# Editing a nanobody against a MarR family regulator

The target is a DNA-binding MarR family transcriptional regulator from Gammaproteobacteria.

Target sequence: MEKRLFFLLNMSQHRLYKHVDQRSEKDLGVTIKQLAALYLLAKNEGCQLKAMCDGLGLNNSAVTGLTQRLEKNALIRREACSIDRRASQLYLTEKGQSKIEAAAPLLQEMNEAIQGEFSDEEITIVTRFLNHLMERF

Starting nanobody, numbered sequentially along the chain: QVKLEESGGGLVQAGRSLRLSCAASEHLDKYFSVGWFRQAPGKERESVAVIWIARNSTSYADSVKGRFTISRDNAKKTLYLQMNSLKPEDTAVYYCAALEDLFSPYDSWGQGTQVTVSS

A model of the two together, with the target as the first chain:
Amino acid sequence: MEKRLFFLLNMSQHRLYKHVDQRSEKDLGVTIKQLAALYLLAKNEGCQLKAMCDGLGLNNSAVTGLTQRLEKNALIRREACSIDRRASQLYLTEKGQSKIEAAAPLLQEMNEAIQGEFSDEEITIVTRFLNHLMERF
Amino acid sequence: QVKLEESGGGLVQAGRSLRLSCAASEHLDKYFSVGWFRQAPGKERESVAVIWIARNSTSYADSVKGRFTISRDNAKKTLYLQMNSLKPEDTAVYYCAALEDLFSPYDSWGQGTQVTVSS
């Protein structure tokens, strides 16, 4: 049994996200990071790039590329900020909202696969551990 | 945390109708989605019908489309499933569920109500 926590955390995340991205690209035409961005925007319409960076844990360059691709695919739209013309406010389109809804069954399937045959009690312990890491660091 | 309680299940003959209700402890309009799921013996739990709260739109499994109708009453904190033209294949335990976040699992489930459709 693997016991190296740094290895377990890093490699399990990479394997999971590779699988989820393959499914999400095939079924929905978007990556998991694109879905996360759309959902963050659905909860914070009118926000600027900085809010996206903070919410996604990504640098400005990564979020800029991500939002440009979402805009190109008509999943989001931009409006220039009336106070600072170099700043943009981001909004979800109807197509973007429909993409989020279409993603829900896939994400539920993935969450069920993550839990597997583990009990709800066992998953509660795992969730508590992962939240401890997020709070500590 | 929302508490959910299903009711309205029972034994019915094929071709007949049933209406399921789900009483919630909180208003349903704060969730990403609310829906009905079912699990037949020896099978995986499957989605039956879902309301997407932001747009108030609905989705149905192909096997029930045209026969089942999902609805809600926000004032009564209640989700409904109208099941018409029931078939033996609809026999299952039916659960209501609420999803707070797109990336979270469905972890707000009711205890379930048995629906048995006899031929």
């Amino acid at each position: 049994m693997e016991k190296r926590l740094f290895f377990l955390l890093n490699m399990s995340q990479h394997r999971l996200y590779k699988h989820v991205d393959q499914r999400s690209e095939k079924d929905l035409g978007v990556t998991i990071k694109q879905l996360a961005a759309l959902y963050l925007l659905a909860k914070n319409e009118g926000c600027q790039l900085k809010a996206m960076c903070d919410g996604l844990g990504l640098n400005n360059s990564a979020v800029t590329g991500l939002t440009q691709r979402l805009e190109k695919n008509a999943l989001i739209r931009r409006e220039a900020c009336s106070i600072d013309r170099r700043a943009s406010q981001l909004y979800l389109t109807e197509k973007g909202q429909s993409k989020i809804e279409a993603a829900a069954p896939l994400l539920q399937e993935m969450n069920e696969a993550i839990q597997g045959e583990f009990s709800d009690e066992e998953i509660t312990i795992v969730t508590r551990f992962l939240n401890h890491l997020m709070e500590r660091f | 945390q929302v508490k959910l309680e299903e009711s309205g299940g029972g034994l019915v003959q094929a071709g007949r109708s049933l209406r399921l209700s789900c009483a919630a402890s909180e208003h349903l309009d704060k969730y990403f989605s609310v829906g009905w799921f079912r699990q037949a013996p020896g099978k995986e739990r499957e989605s039956v019908a879902v309301i997407w709260i932001a747009r108030n739109s609905t989705s149905y499994a192909d096997s029930v489309k045209g026969r089942f109708t999902i609805s809600r009453d926000n004032a009564k904190k209640t989700l409904y499933l109208q099941m018409n033209s029931l078939k033996p294949e609809d026999t299952a335990v039916y659960y209501c569920a609420a999803l707070e976040d797109l990336f979270s699992p469905y972890d707000s489930w009711g205890q379930g109500t048995q629906v048995t459709v006899s031929s």

Nothing here is measured, since every structure and every effect on binding comes from computation.

## 1. F103M and P105M

In terms of binding the target, F103M and P105M are predicted to make the binder far inferior to the starting design.

Both edits fall in the binder's CDR3. F103 rests against the target's I32, L35, A36, Y39 and L107, a largely hydrophobic patch, and its backbone hydrogen-bonds to target N111. P105 also lies against N111. The variant has no reliable pose, so its contacts cannot be read. Methionine is hydrophobic, but it lacks both the flat face of phenylalanine and the backbone restraint of proline, and either loss could matter. The starting design stays.

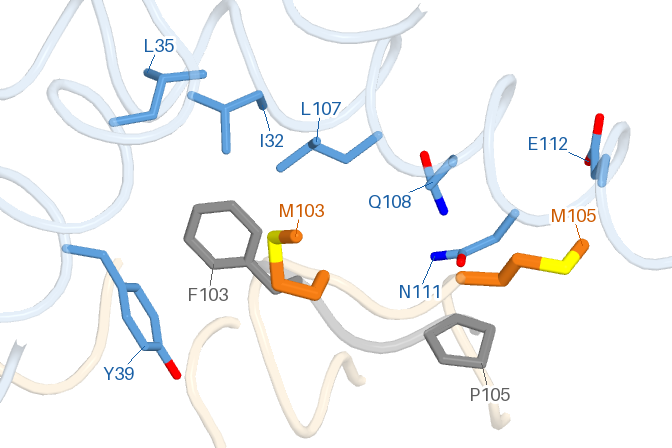
F103M and P105M near target I32, L35, Y39, L107 and N111, with old side chains in gray, new ones in orange and target residues in blue. In every panel, a dashed line is a polar contact in that particular model; only those that persist from model to model count as bonds in the text.

## 2. R55K

When R55K is introduced into the starting design, predicted binding is essentially unchanged.

In CDR2, R55 forms salt bridges with the target's E94 and E101, hydrogen-bonds to S98 and leans on Q97. K55 keeps the Q97 contact but pairs with target E45 instead. With several glutamates within reach, a long, positively charged side chain seems able to find a different partner at little cost. The edit is not kept.

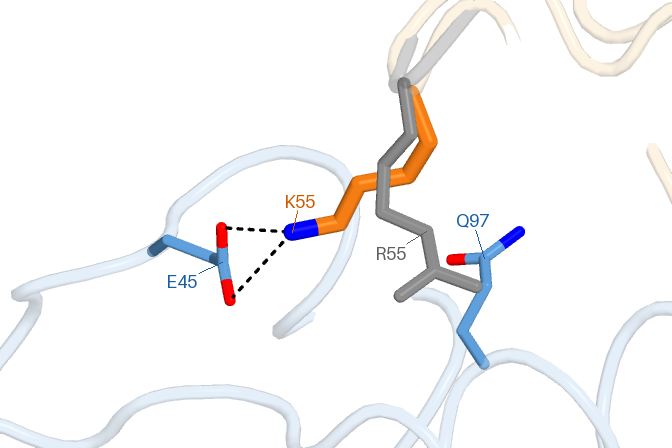
R55K beside target E45 and Q97, with the old binder laid onto the new pose.

## 3. F103Q and S104T

With F103Q and S104T, the binder is expected to hold the target far more loosely.

Q103 puts a polar amide where the phenyl ring met target I32, L35, A36, Y39 and L107. The neighbouring S104 only grazes target Q108 and N111, and threonine adds a branch next to its backbone. No dependable pose emerges. Losing the ring's hydrophobic contact is the likelier cause, although T104 may also disturb the loop. Both edits are dropped.

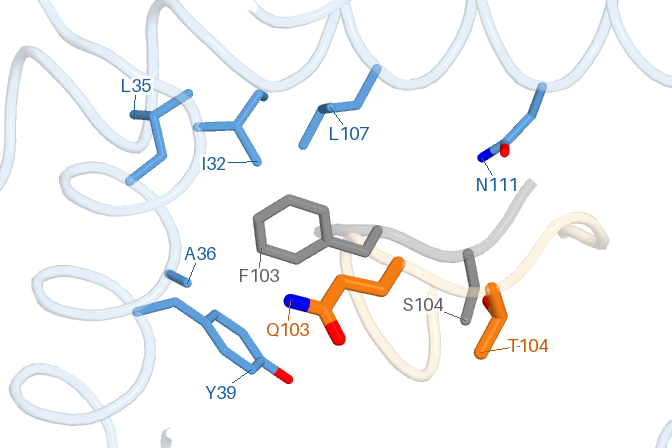
F103Q and S104T with target I32, L35, A36, Y39, L107 and N111.

## 4. P105Q and Y106W

P105Q and Y106W leave the nanobody, by prediction, about as good a binder as before.

Q105 lies against target N111 as the proline did and adds a hydrogen bond to that residue's backbone. W106 repeats what Y106 does, resting on target Q108 and hydrogen-bonding to it through the binder's backbone. This end of CDR3 appears tolerant: proline is dispensable, and a larger ring fits at 106. The contacts do not show why the added hydrogen bond brings no net gain. The starting design remains the best design so far.

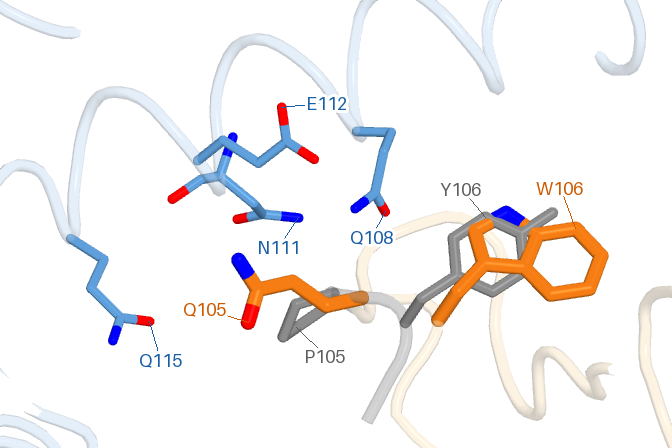
P105Q and Y106W alongside target Q108, N111, E112 and Q115.

## 5. W52H and F103M

In the variant with W52H and F103M, the modelled interaction with the target is greatly weakened.

W52, in CDR2, covers the target's E101 and A104, and histidine offers a smaller, more polar ring there. M103 again removes the aromatic group from the patch around target L35 and Y39. The variant cannot be placed on the target with confidence. F103M is shared with variant 1, which makes it the main suspect, but neither variant tests it alone. Neither edit is carried forward.

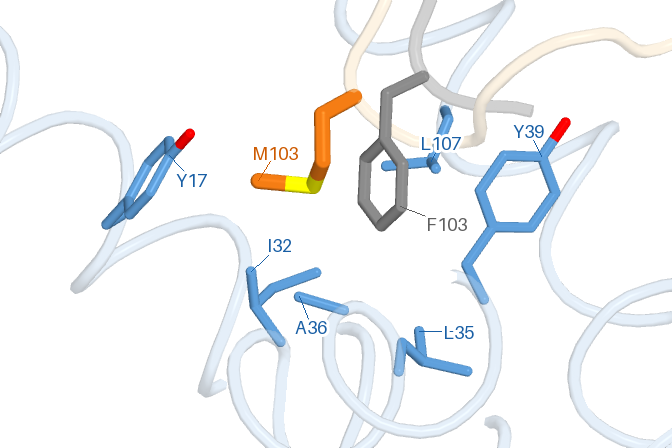
F103M among target Y17, I32, L35, A36, Y39 and L107.

## 6. E100L and F103S

The binder is changed by E100L and F103S, and what follows for predicted binding is a large impairment.

The binder's E100, in CDR3, makes only glancing contact with target Y39, so leucine removes a charge at the margin of the interface. Serine at 103 is small and polar and could cover little of the surface between target I32 and L107. Again the pose is too uncertain to read. Methionine, glutamine and serine at 103 all share this result, with varied partner edits, which suggests that the site needs an aromatic ring. The starting design is retained.

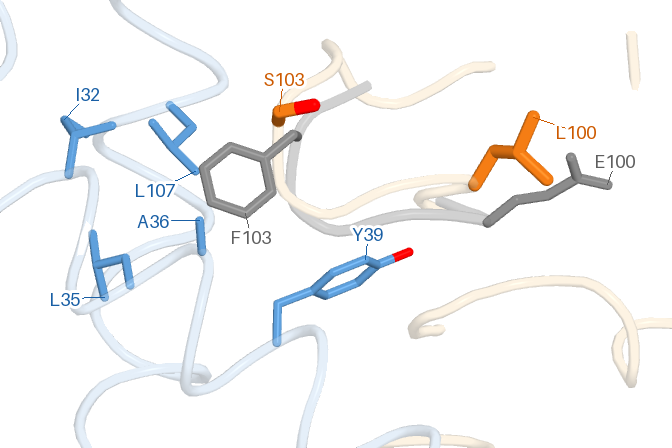
F103S and E100L with target I32, L35, A36, Y39 and L107.

## 7. K30N

For binding the target, K30N is predicted to put the binder on par with the best design so far.

Position 30 sits in CDR1, and neither lysine nor asparagine makes a lasting contact with the target from there. Removing the positive charge probably matters little because it has no steady partner. K30 stays.

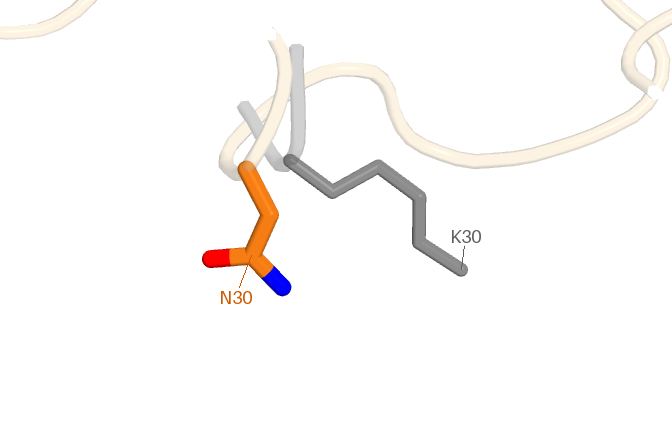
K30N, with the old binder laid onto the new pose and no target residue close enough to be drawn.

## 8. F103W and P105N

When F103W and P105N are introduced into the best design so far, computed binding improves.

W103 meets the same target residues as phenylalanine, namely I32, L35, A36, Y39 and L107, and keeps the backbone hydrogen bond to N111. Its larger ring plausibly covers this hydrophobic patch more fully. N105 stays against target N111 and adds a hydrogen bond to it, as suits an amide facing another amide. Either edit, or both, could account for the gain. Both are kept, and this variant becomes the best design so far.

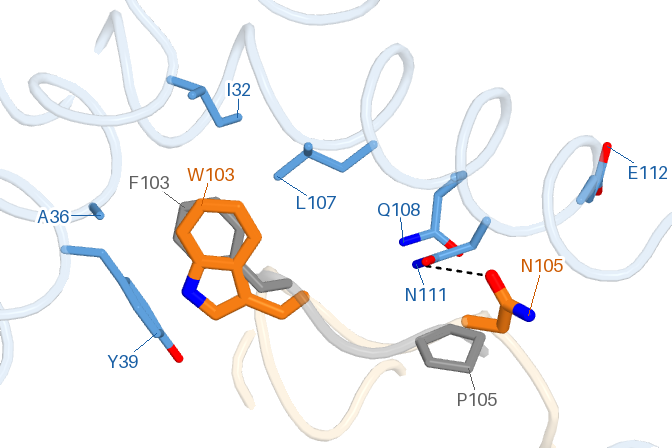
F103W and P105N against target I32, A36, Y39, L107, Q108 and N111.

## 9. D101E and L102H

With D101E and L102H, the binder is predicted to grip the target much more loosely than variant 8 does.

In CDR3, D101 lies against target Y39, hydrogen-bonds to it and forms a salt bridge with target K43. L102 bonds to Y39 through its backbone, while its side chain nestles among the target's Y39, I100, A104 and L107. The variant yields no trustworthy pose. Glutamate keeps the charge but may reach too far to preserve the geometry, and histidine brings a polar ring into nonpolar surroundings. Their effects cannot be separated, and both are discarded.

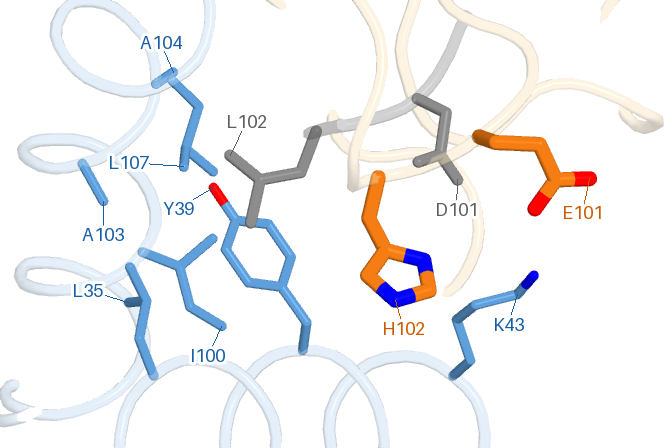
D101E and L102H near target L35, Y39, K43, I100, A104 and L107.

## 10. L102V and Y106D

L102V and Y106D leave the nanobody a far weaker binder in the prediction.

Valine is nonpolar but shorter than leucine, and may not reach as well toward target A104 and L107. Aspartate replaces the ring that rested on target Q108 with a short, charged group, on a helix that also carries the acidic E112. With no reliable pose, both explanations remain conjecture, and either edit could carry most of the loss. Variant 8 remains the best design so far.

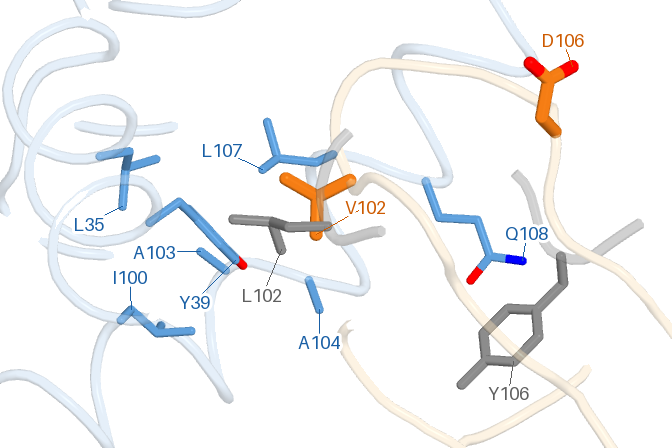
L102V and Y106D with target L35, Y39, I100, A104, L107 and Q108.

## 11. W52F

In the W52F variant, the interaction with the target is predicted to strengthen.

W52 touches the target's E101 and A104, whereas F52 in this structure touches only E101. The gain belongs to this edit alone, yet the contacts do not explain it. One possibility is that a compact, nonpolar ring lets CDR2 settle more comfortably against the helix. W52F joins W103 and N105 in the best design so far.

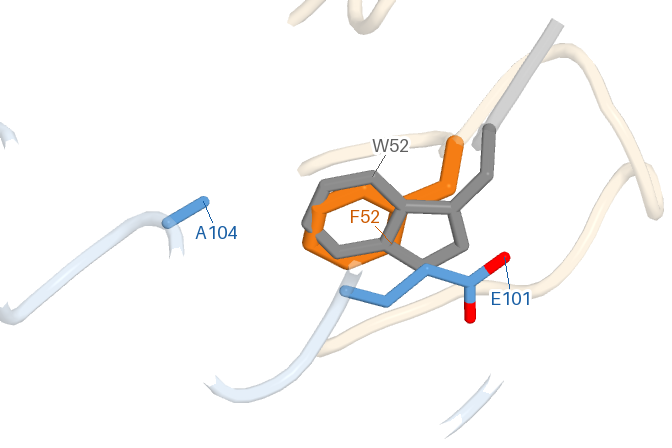
W52F next to target E101 and A104.

## 12. S104R and N105Q

The binder is changed by S104R and N105Q, and the expected result is enhanced binding.

In the best design so far, the backbone of S104 hydrogen-bonds to target Q108 and N111. R104 keeps only the bond to Q108. Q105 still rests on N111, with its hydrogen bond now going to that residue's backbone. These changes do not clearly account for the gain. Arginine might benefit from the helix's acidic residues, such as E112, but it shows no salt bridge, and Q105 was also part of the neutral variant 4. Both edits are carried forward, with the credit unassigned.

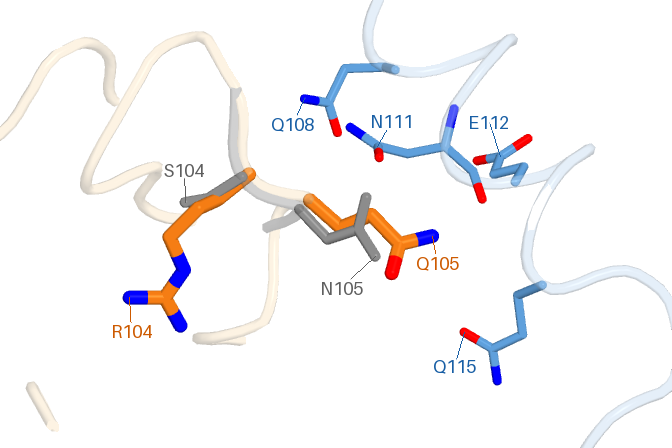
S104R and N105Q facing target Q108, N111, E112 and Q115.

## 13. R55T and L102P

As a binder of the target, the variant with R55T and L102P is predicted to be inferior to the best design so far.

T55 still touches target Q97 and E101 and hydrogen-bonds to E101, but the arginine's salt bridges with E94 and E101 are gone, as is its contact with S98. P102 stays against target Y39 while losing A104 and L107, and its backbone hydrogen bond goes to Q108 instead of Y39. The loss plausibly reflects the missing charge pairing, which lysine could still supply in variant 2, the reduced hydrophobic contact, or both. Variant 12 stays.

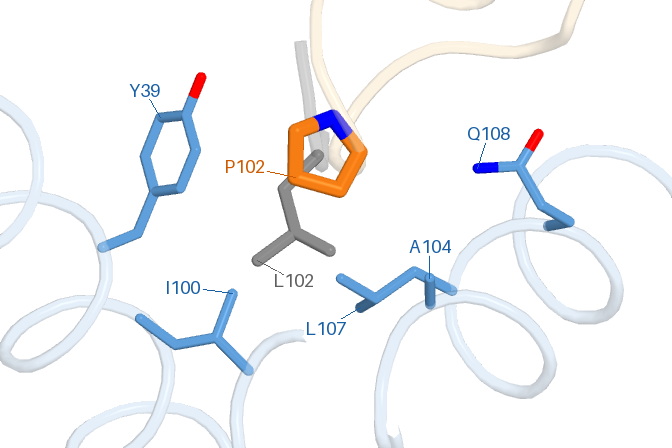
L102P with target Y39, I100, A104, L107 and Q108.

## 14. F32G

When F32G is introduced into the best design so far, modelled binding is severely weakened.

F32, in CDR1, lies against the target's Y39 and I100, and so shares Y39 with the CDR3 residues 101 to 103. Glycine removes the side chain entirely, and no convincing pose remains. This single edit shows that the prediction depends heavily on position 32. The ring probably completes the hydrophobic cluster around Y39, though glycine may also loosen the loop. F32 is retained.

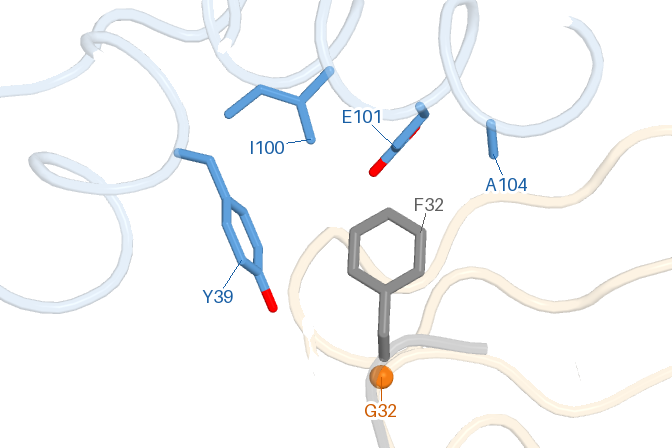
F32G near target Y39, I100, E101 and A104, with the variant laid onto the earlier design's pose.

## 15. F52M and R104H

With F52M and R104H, the binder is expected to bind the target more loosely.

In the best design so far, F52 reaches both E101 and A104 of the target, while M52 touches only E101. H104 preserves the backbone hydrogen bond to target Q108, and the binder's L99 gains a contact with Q108. Losing A104 is a weak explanation, since F52 also lacks that contact in variant 11. A flexible chain may fit less well than a phenyl ring, or the mostly neutral histidine may forfeit a benefit of arginine's charge. Neither edit is kept.

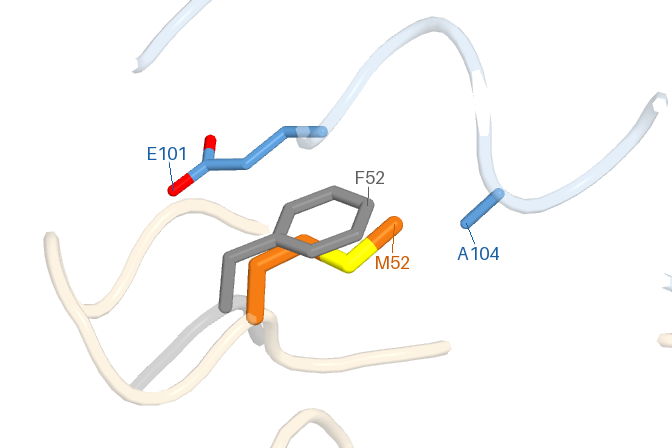
F52M beside target E101 and A104.

## The best design and what the target wants

The best design overall is variant 12, which differs from the start by W52F, F103W, S104R and P105Q. It is predicted to bind far better than the starting nanobody, with a confidently modelled interface.

Final sequence: QVKLEESGGGLVQAGRSLRLSCAASEHLDKYFSVGWFRQAPGKERESVAVIFIARNSTSYADSVKGRFTISRDNAKKTLYLQMNSLKPEDTAVYYCAALEDLWRQYDSWGQGTQVTVSS

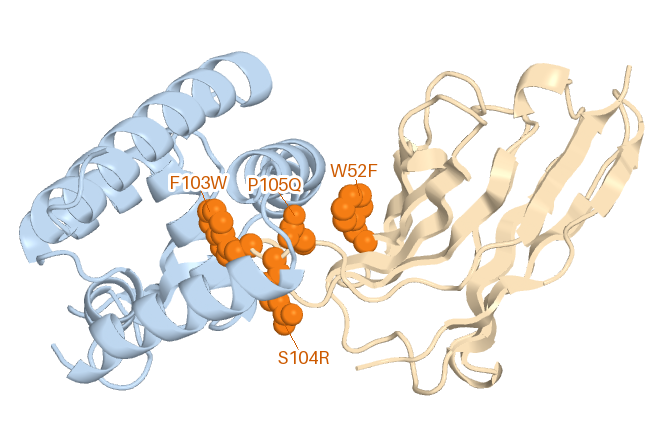
The whole final complex, with the target in pale blue, the binder in pale orange and the side chains that differ from the start as orange spheres.

The predictions favor a hydrophobic core built around target Y39. Binder position 103 suits a large aromatic side chain, with tryptophan in the best design, over target I32, L35, A36, Y39 and L107. Beside it, they favor leucine at 102 against target Y39, A104 and L107, and phenylalanine at 32 against target Y39 and I100. Aspartate at 101 adds a hydrogen bond to Y39 and a salt bridge with target K43.

In CDR2, phenylalanine is favored over tryptophan at 52. A long, positive side chain suits 55, where arginine pairs with target E94 and E101, and the binder's S57 also hydrogen-bonds to E101. Along target Q108 and N111, the favored combination is arginine at 104, glutamine at 105 and an aromatic ring at 106, with hydrogen bonds that all involve backbone atoms. Position 30 appears to matter little.

The predictions argue most directly against stripping the side chain from 32. They also disfavor non-aromatic residues at 103, replacing leucine at 102, lengthening the acid at 101, removing the charge at 55 and putting aspartate at 106, though each of these is inferred from paired edits.